Minibinder variants against SarZ

The target is the HTH-type transcriptional regulator SarZ from Gammaproteobacteria.

Target sequence: MSETNEETMLRLDNQVCFALYSATNAMVRAYRPMLKALDLTYPQYLAMLVFWQQDEISVKVLGEQLHLDSGTLTPLLKRLELKGLIRRDRSKEDERARILCLTDVGLALKDQAKDIPINMFCQAGLPKEELLMMKASCEALLDNLKN

Starting binder sequence: SVDVSKFSKAERKAYLKELFARFFDAFKQFFYDMATGRTGATGPAAKAKLDYEAEDTAWEVLMLLEEATYGLEEDGDDEYFEELIAHAQEKLN

Modelled complex:
């Protein structure tokens, strides 16, 4: 007895959602061994990517870039500070505002991290243009769902 | 919420795996409901509730759980694990 069209759609739809989540998890897990060599977690790595592009930023700006609220960022930032990768300072423009600054150790870590994107592309096992098209498709889907 | 301060390392890993599974099941159900267009007796109300709770951010929970998983390695900080789990529990509820 074949399944109804509705039952078939239900399985297919779950597979698409499950496939996207599973691929995300697999990519995050693939980063772990490379990031362990730098003593970073994936969320810490994302934060460092922002700092390497744009030093001396507020927690608010960092949260906007990573789509994380300050409550989620607070334990992450405490850990990065304890590792000596960042420090907190007061803004020159507003002494009441706290800014996040790279230390010399945090800046130097960038050189050790430069191979991580290359290694991830190699592990993905897909042509670079296919990965870029996948990125564009995910961004379009996100825009459509946020509407 | 569950007090993890007395958990062994093995119990912490098992509980974290449970939180990942709960998160995945909620996420899967959300996409399943959206993809099938279910809007019946529970659809609109369930969808509205899920949309409201989704503003607590699936991405934030994933990042907190991932941070907790990696942070359980050698020389793990028990207070750090407890803090991360407390944040994740708050967002899952």
């Amino acid at each position: 007895m074949s399944e109804t069209n509705e039952e078939t759609m239900l399985r297919l739809d779950n597979q698409v959602c499950f496939a996207l989540y599973s691929a995300t998890n697999a990519m995050v897990r693939a980063y772990r061994p490379m990031l362990k060599a730098l003593d970073l977690t994936y969320p810490q790595y994302l934060a460092m990517l922002v700092f390497w592009q744009q030093d001396e930023i507020s927690v608010k700006v960092l949260g906007e870039q990573l789509h994380l609220d300050s409550g989620t960022l607070t334990p992450l930032l405490k850990r990065l500070e304890l590792k000596g990768l960042i420090r907190r300072d007061r803004s020159k423009e507003d002494e009441r505002a706290r800014i996040l600054c790279l230390t010399d150790v945090g800046l130097a870590l960038k050189d050790q991290a430069k191979d991580i994107p290359i290694n991830m592309f190699c592990q993905a096992g897909l042509p670079k243009e296919e990965l870029l098209m996948m990125k564009a498709s995910c961004e379009a889907l996100l825009d459509n769902l946020k509407n | 919420s569950v007090d993890v301060s007395k958990f062994s390392k093995a119990e912490r890993k098992a509980y974290l795996k449970e939180l990942f599974a709960r998160f995945f099941d909620a996420f899967k159900q959300f996409f399943y409901d959206m993809a099938t267009g279910r809007t019946g007796a529970t659809g609109p109300a369930a969808k509205a509730k899920l949309d409201y709770e989704a503003e607590d951010t699936a991405w934030e929970v994933l990042m907190l759980l991932e941070e907790a998983t990696y942070g359980l390695e050698e020389d793990g900080d028990d207070e750090y694990f407890e803090e991360l789990i407390a944040h994740a529990q708050e967002k899952l509820n």

All structures here are computed, and every change in binding is a prediction rather than a measurement.

The first variant puts E60R/L64V into the binder's second helix. Glu60 lies against target Leu68 and hydrogen bonds to Thr72 and the Asp69 backbone, while binder Leu64 also touches Thr72. Predicted binding is weaker, and the starting sequence remains the working design. The variant cannot be placed reliably on the target, so there are no contacts to explain the loss, and either mutation could be responsible.

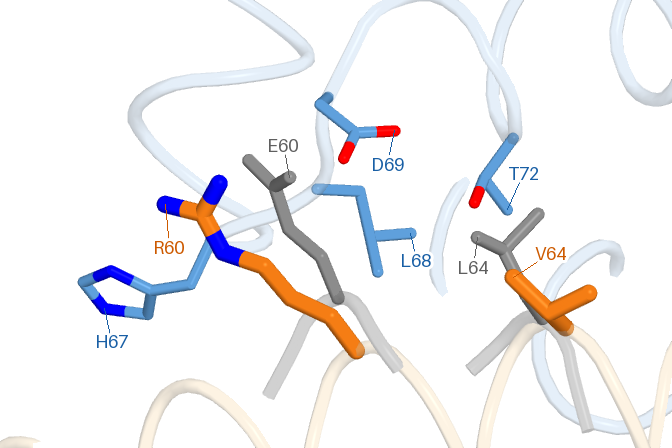
E60R/L64V, with old side chains in gray, new ones in orange, and target His67, Leu68, Asp69 and Thr72 in blue. Here and below, any dashes link polar atoms that lie close in one sampled model; a bond that most other predictions lack is treated as absent in the text.

D51L replaces a second-helix aspartate that has no consistent contact with the target. The variant ranks better and becomes the working design. Leu51 only grazes target Cys17, and farther along, binder Tyr70 meets target Arg79. Such light contact explains little, though a nonpolar side chain may suit the surroundings of Cys17 better than a charge.

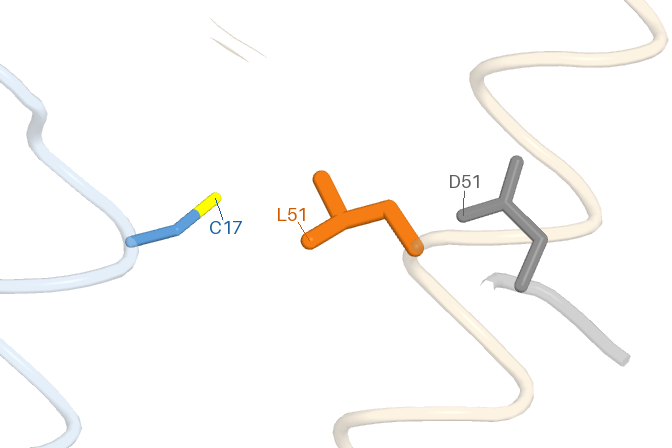
D51L beside target Cys17, with the old binder laid onto the new pose.

E60D shortens the acid that hydrogen bonds to target Thr72 and the Asp69 backbone. Predicted binding is essentially unchanged, so Glu60 stays. Asp60 keeps those bonds, the contact with target Leu68 and the closeness to Asp69's negative charge, which probably explains the tie.

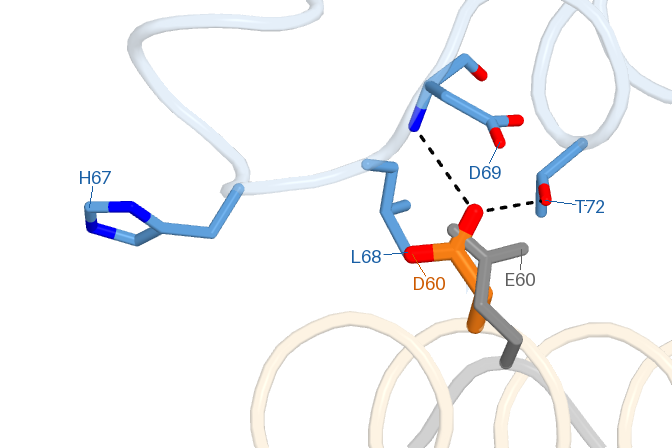
E60D among target His67, Leu68, Asp69 and Thr72.

F31L/L64Q changes Phe31, which rests on target Cys17 from the first helix, and Leu64, which rests on target Thr72. The pair is expected to hurt binding and is dropped. Leu31 touches target Cys17 and Phe18, and Gln64 adds a hydrogen bond to Thr72. These contacts do not account for the loss. Partly burying a polar amide could be costly, but neither mutation is tested alone.

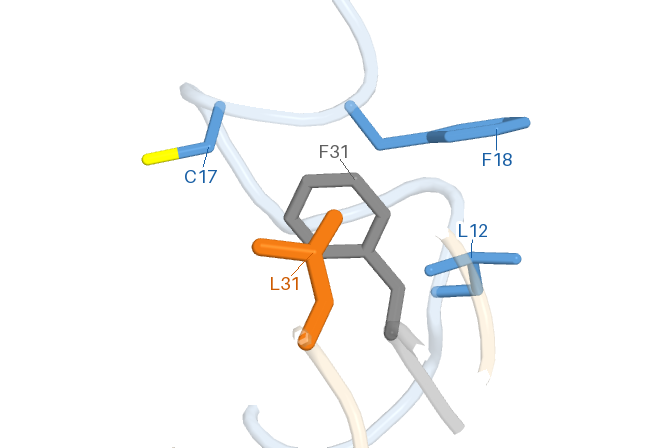
F31L near target Leu12, Cys17 and Phe18.

E66P replaces a second-helix glutamate that contacts target Val28 and Pro43 and forms a salt bridge with Arg32. Predicted binding is far weaker, and the working design keeps Glu66. No dependable model of the complex emerges. Proline lacks the backbone hydrogen that a helix uses for bonding, so it probably distorts the helix carrying much of the interface.

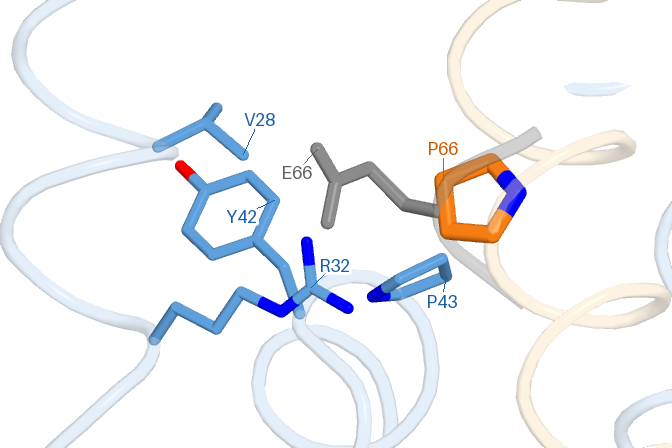
E66P with target Val28, Arg32, Tyr42 and Pro43.

L51P alters the leucine that brushes target Cys17. This variant ranks worse, and Leu51 is retained. Pro51 makes no lasting contact with the target. Losing a small nonpolar contact and straining the second helix are both plausible costs.

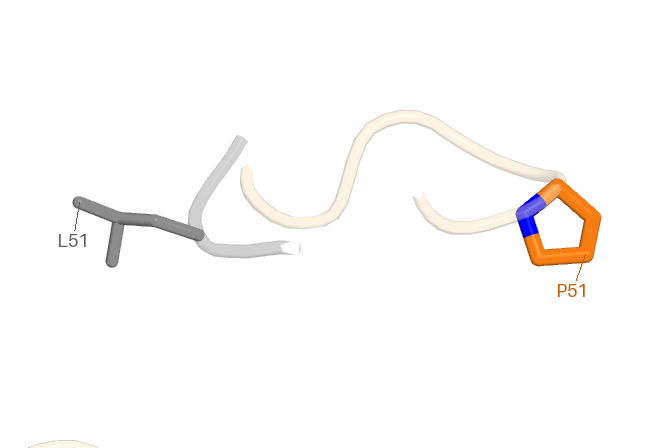
L51P, with the old binder laid onto the new pose and no target residue near enough to draw.

F23K exchanges a first-helix ring lying against target Tyr21 for a flexible, positively charged side chain. Predicted binding is improved, and the mutation is carried forward. Lys23 gives up the ring contact and hydrogen bonds to target Asn25. This part of the target helix offers polar partners, which may favor an amine over a phenyl ring.

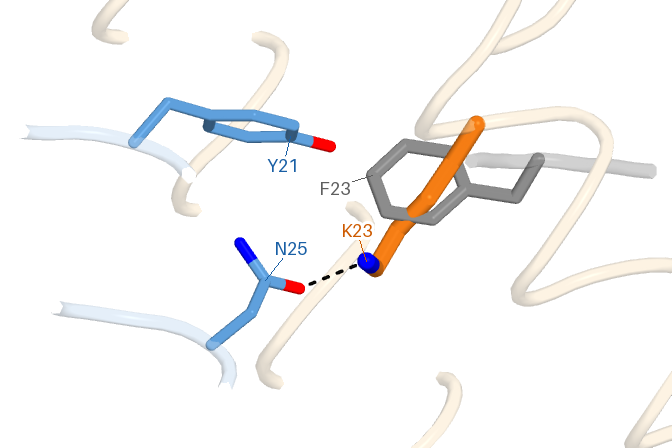
F23K beside target Tyr21 and Asn25.

E60N puts a neutral amide in place of the glutamate that touches target Leu68 and sits near the like charge of Asp69. The variant is predicted to bind far worse and is set aside. Asn60 keeps the hydrogen bonds to target Thr72 and the Asp69 backbone, so local contacts do not explain the drop. Elsewhere, binder Lys23 and Leu62 lose target Asn25, and binder Tyr70 moves from target Arg79 to Arg32, suggesting a wider shift in fit.

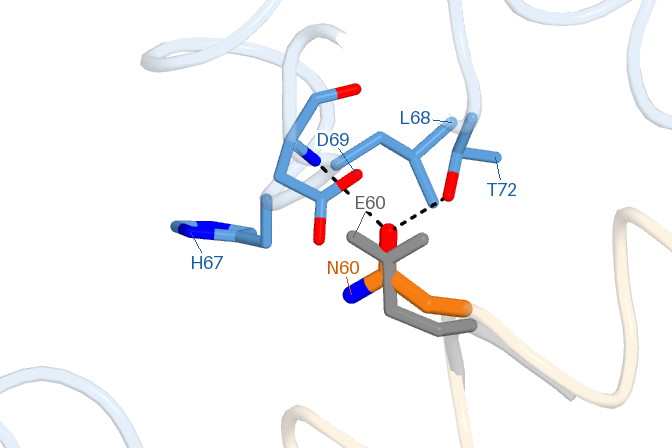
E60N with target His67, Leu68, Asp69 and Thr72.

E55F changes a second-helix glutamate with no regular partner on the target. Predicted binding is stronger, and Phe55 joins the working design. The ring settles against target Cys17, while binder Leu51 reaches target Leu145 and binder Tyr52 reaches Leu142 and Leu145. The likely benefit is a more continuous hydrophobic patch, shielding nonpolar surface on both proteins from water.

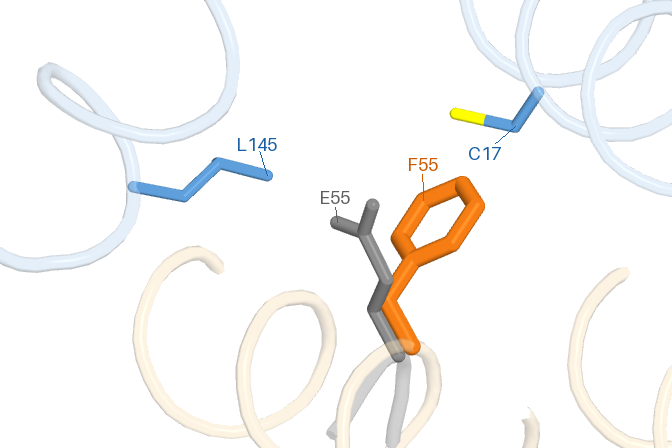
E55F near target Cys17 and Leu145.

E66D shortens the glutamate that pairs with target Arg32 and touches Val28 and Pro43. The variant ranks about the same and is not adopted. Asp66 loses the salt bridge but keeps the other contacts and hydrogen bonds to the backbone of target Tyr42. One polar interaction may offset the other, which also suggests that proline's cost here goes beyond the lost salt bridge.

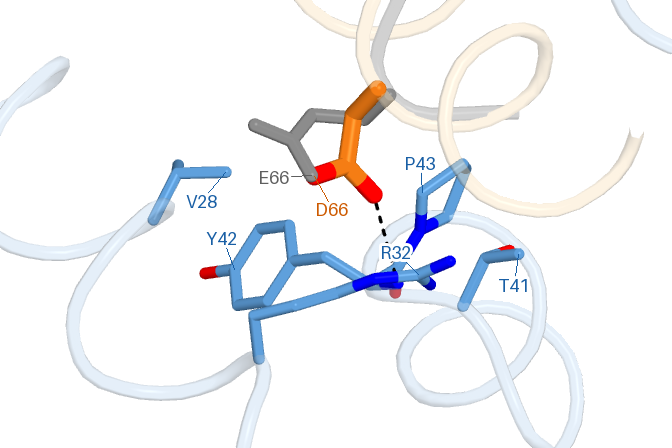
E66D among target Val28, Arg32, Thr41, Tyr42 and Pro43.

F24D places an acid where a first-helix phenylalanine contacts target Phe18 and Tyr21. The mutation is expected to help, and it is kept. Asp24 leaves Phe18 but stays against Tyr21, hydrogen bonding to it through both side chain and backbone. Tyrosine offers a hydroxyl as well as a ring, and engaging it may be worth more than the lost aromatic contact.

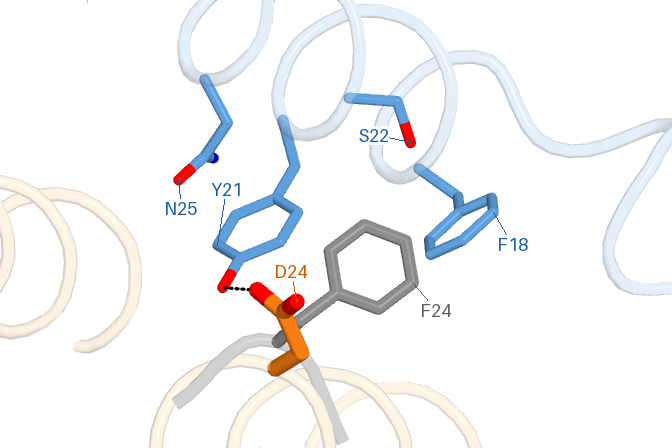
F24D with target Phe18, Tyr21, Ser22 and Asn25.

F31R replaces the ring that now lies against target Gln15 and Cys17. Predicted binding holds about level, and Phe31 stays. Arg31 contacts target Asn14 and Phe18 instead, while binder Phe27 picks up Cys17. The long arginine side chain and the neighboring ring may together make up for the missing phenylalanine.

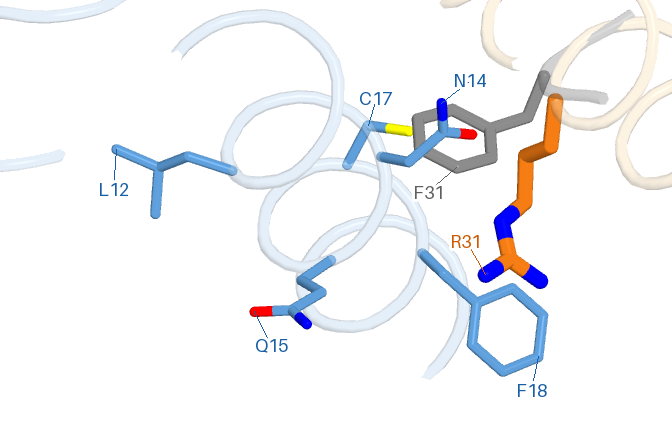
F31R near target Asn14, Gln15, Cys17 and Phe18.

E60N/D75T changes Glu60, still beside target Leu68, Asp69 and Thr72, together with Asp75, which has no stable target contact at the end of the second helix. The variant is predicted to bind better, and both mutations enter the working design. Asn60 keeps the glutamate's hydrogen bonds and adds one to the backbone of target His67, while Thr75 leans on target Arg79. Binder Ala48 and Trp59 gain target Leu145 and Tyr42 respectively, and binder Glu74 forms a salt bridge with target Lys36.

Relief of charge repulsion near target Asp69 may contribute, but it cannot be the whole explanation, because E60N alone ranks far worse in an earlier design. The difference could come from D75T, from the intervening E55F and F24D, or from their combination.

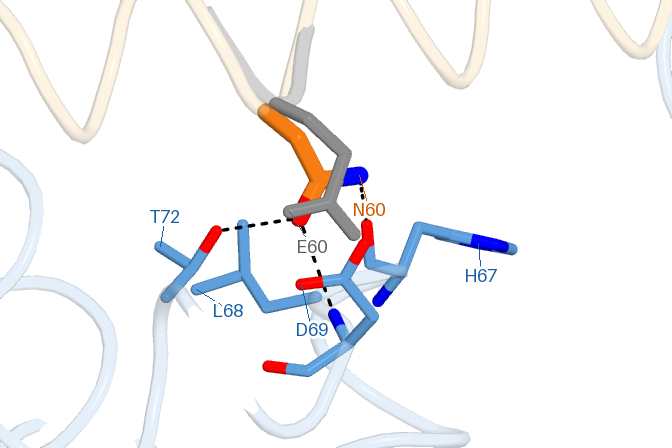
E60N beside target His67, Leu68, Asp69 and Thr72.

F31Y adds a hydroxyl to the ring that touches target Asn14 and Cys17 in the working design. There is no clear change in predicted binding, and the mutation is left out. Tyr31 retains Asn14 but loses Cys17. That loss may matter little because binder Phe55 also covers the cysteine.

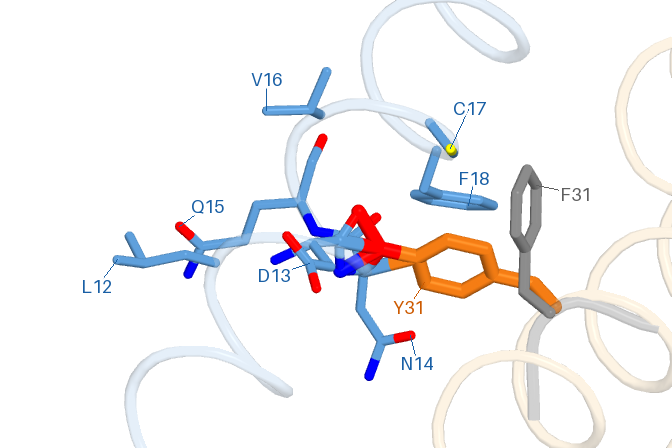
F31Y alongside the target stretch from Leu12 to Phe18.

F27W enlarges a first-helix ring that sits on target Tyr21. The variant ranks level with the working design, which keeps Phe27. Trp27 reaches both Cys17 and Tyr21 on the target, but binder Phe55 loses its own contact with Tyr21. The larger ring seems to redistribute packing without a net gain.

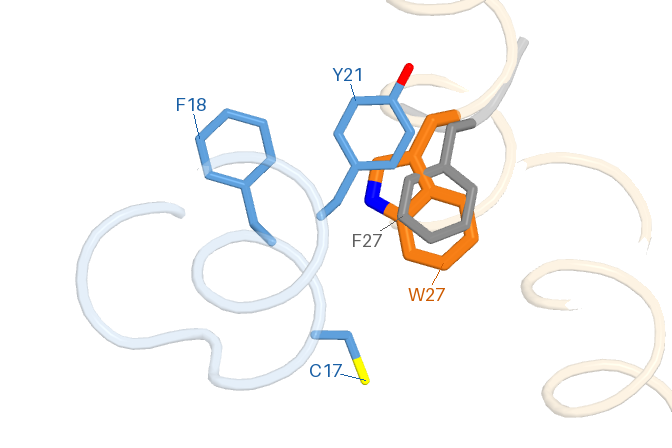
F27W with target Cys17, Phe18 and Tyr21.

H87Q changes a third-helix histidine that touches target Gly71 and hydrogen bonds to its backbone. Predicted binding is about the same, so His87 remains. Gln87 keeps the contact without the hydrogen bond, suggesting that this bond contributes little.

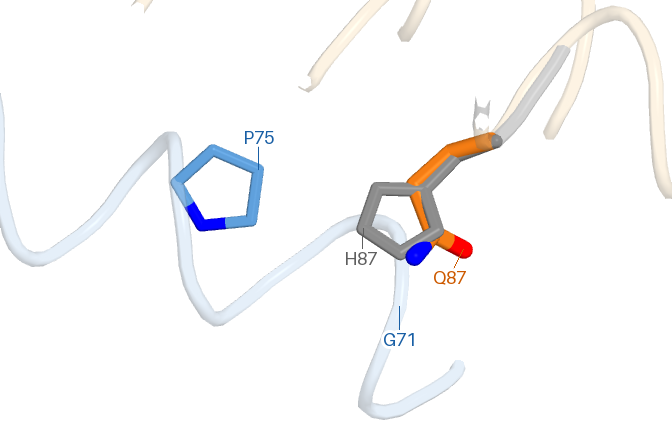
H87Q near target Gly71 and Pro75.

D56H/E83W replaces Asp56, in marginal contact with target His67 from the second helix, and third-helix Glu83, which touches target Pro75 and pairs with Lys78. The combination is expected neither to help nor to hurt and is not kept. His56 lies against target His67 and hydrogen bonds to Asp69, while Trp83 covers target Gly71 and Pro75. The new contacts may balance the lost salt bridge, though the separate effects are unknown.

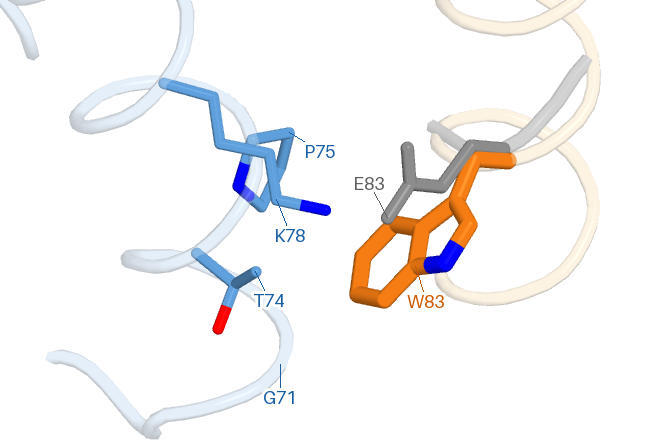
E83W among target Gly71, Thr74, Pro75 and Lys78.

F20Y/L84N alters first-helix Phe20, which just reaches target Arg32, and third-helix Leu84, which rests on target Pro75. Predicted binding is effectively unchanged, and the working design stands. Tyr20 hydrogen bonds to Arg32, and Asn84 still touches Pro75. Both mutations may be neutral, or the added bond may offset a less hydrophobic contact with the proline.

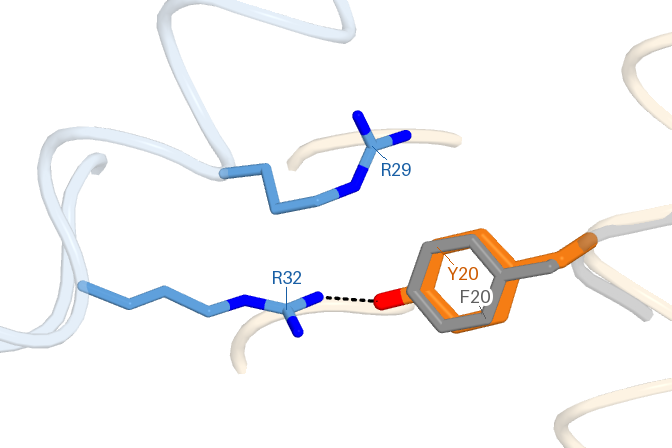
F20Y beside target Arg29 and Arg32.

The best design overall carries F23K/F24D/D51L/E55F/E60N/D75T. It is predicted to bind far better than the starting sequence, and its interface is modelled with confidence.

Final binder sequence: SVDVSKFSKAERKAYLKELFARKDDAFKQFFYDMATGRTGATGPAAKAKLLYEAFDTAWNVLMLLEEATYGLEETGDDEYFEELIAHAQEKLN

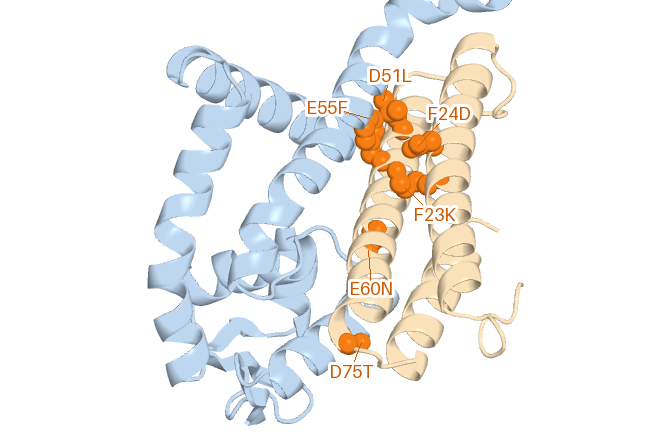
The whole final complex, with the target in pale blue, the binder in pale orange and side chains that differ from the start as orange spheres.

The predictions favor a binder whose second helix lays nonpolar side chains along the target. Binder Ala48, Leu51, Tyr52 and Phe55 cover the patch formed by target Cys17, Leu142 and Leu145, and hydrophobic residues rank better than acids at positions 51 and 55. Binder Trp59 and Met63 lie against target Tyr42 and Leu68, and binder Glu67 hydrogen bonds to target Thr41 and Gln44. These last binder positions are never varied, so their importance is inferred from contacts alone.

Around that core, the predictions favor polar side chains with specific partners. Lysine at binder position 23 and aspartate at 24 rank better than phenylalanine, supplying hydrogen bonds to target Tyr21 and, for the lysine, Asn25. Position 60 suits a side chain that bonds to target Thr72 and the Asp69 backbone. Glutamate and aspartate rank alike there, while asparagine is favored only in the later design that includes Thr75. Binder position 66 accepts either acid near target Val28 and Pro43. Farther on, binder Glu74, Asp77 and Glu83 pair with target Lys36, Arg79 and Lys78, respectively.

The predictions argue most clearly against proline in the second helix. They also suggest caution in replacing binder Leu64, although both variants that do so carry another mutation. The substitutions tried at binder positions 27, 31 and 87 bring no predicted gain, and an added contact does not by itself mean stronger predicted binding.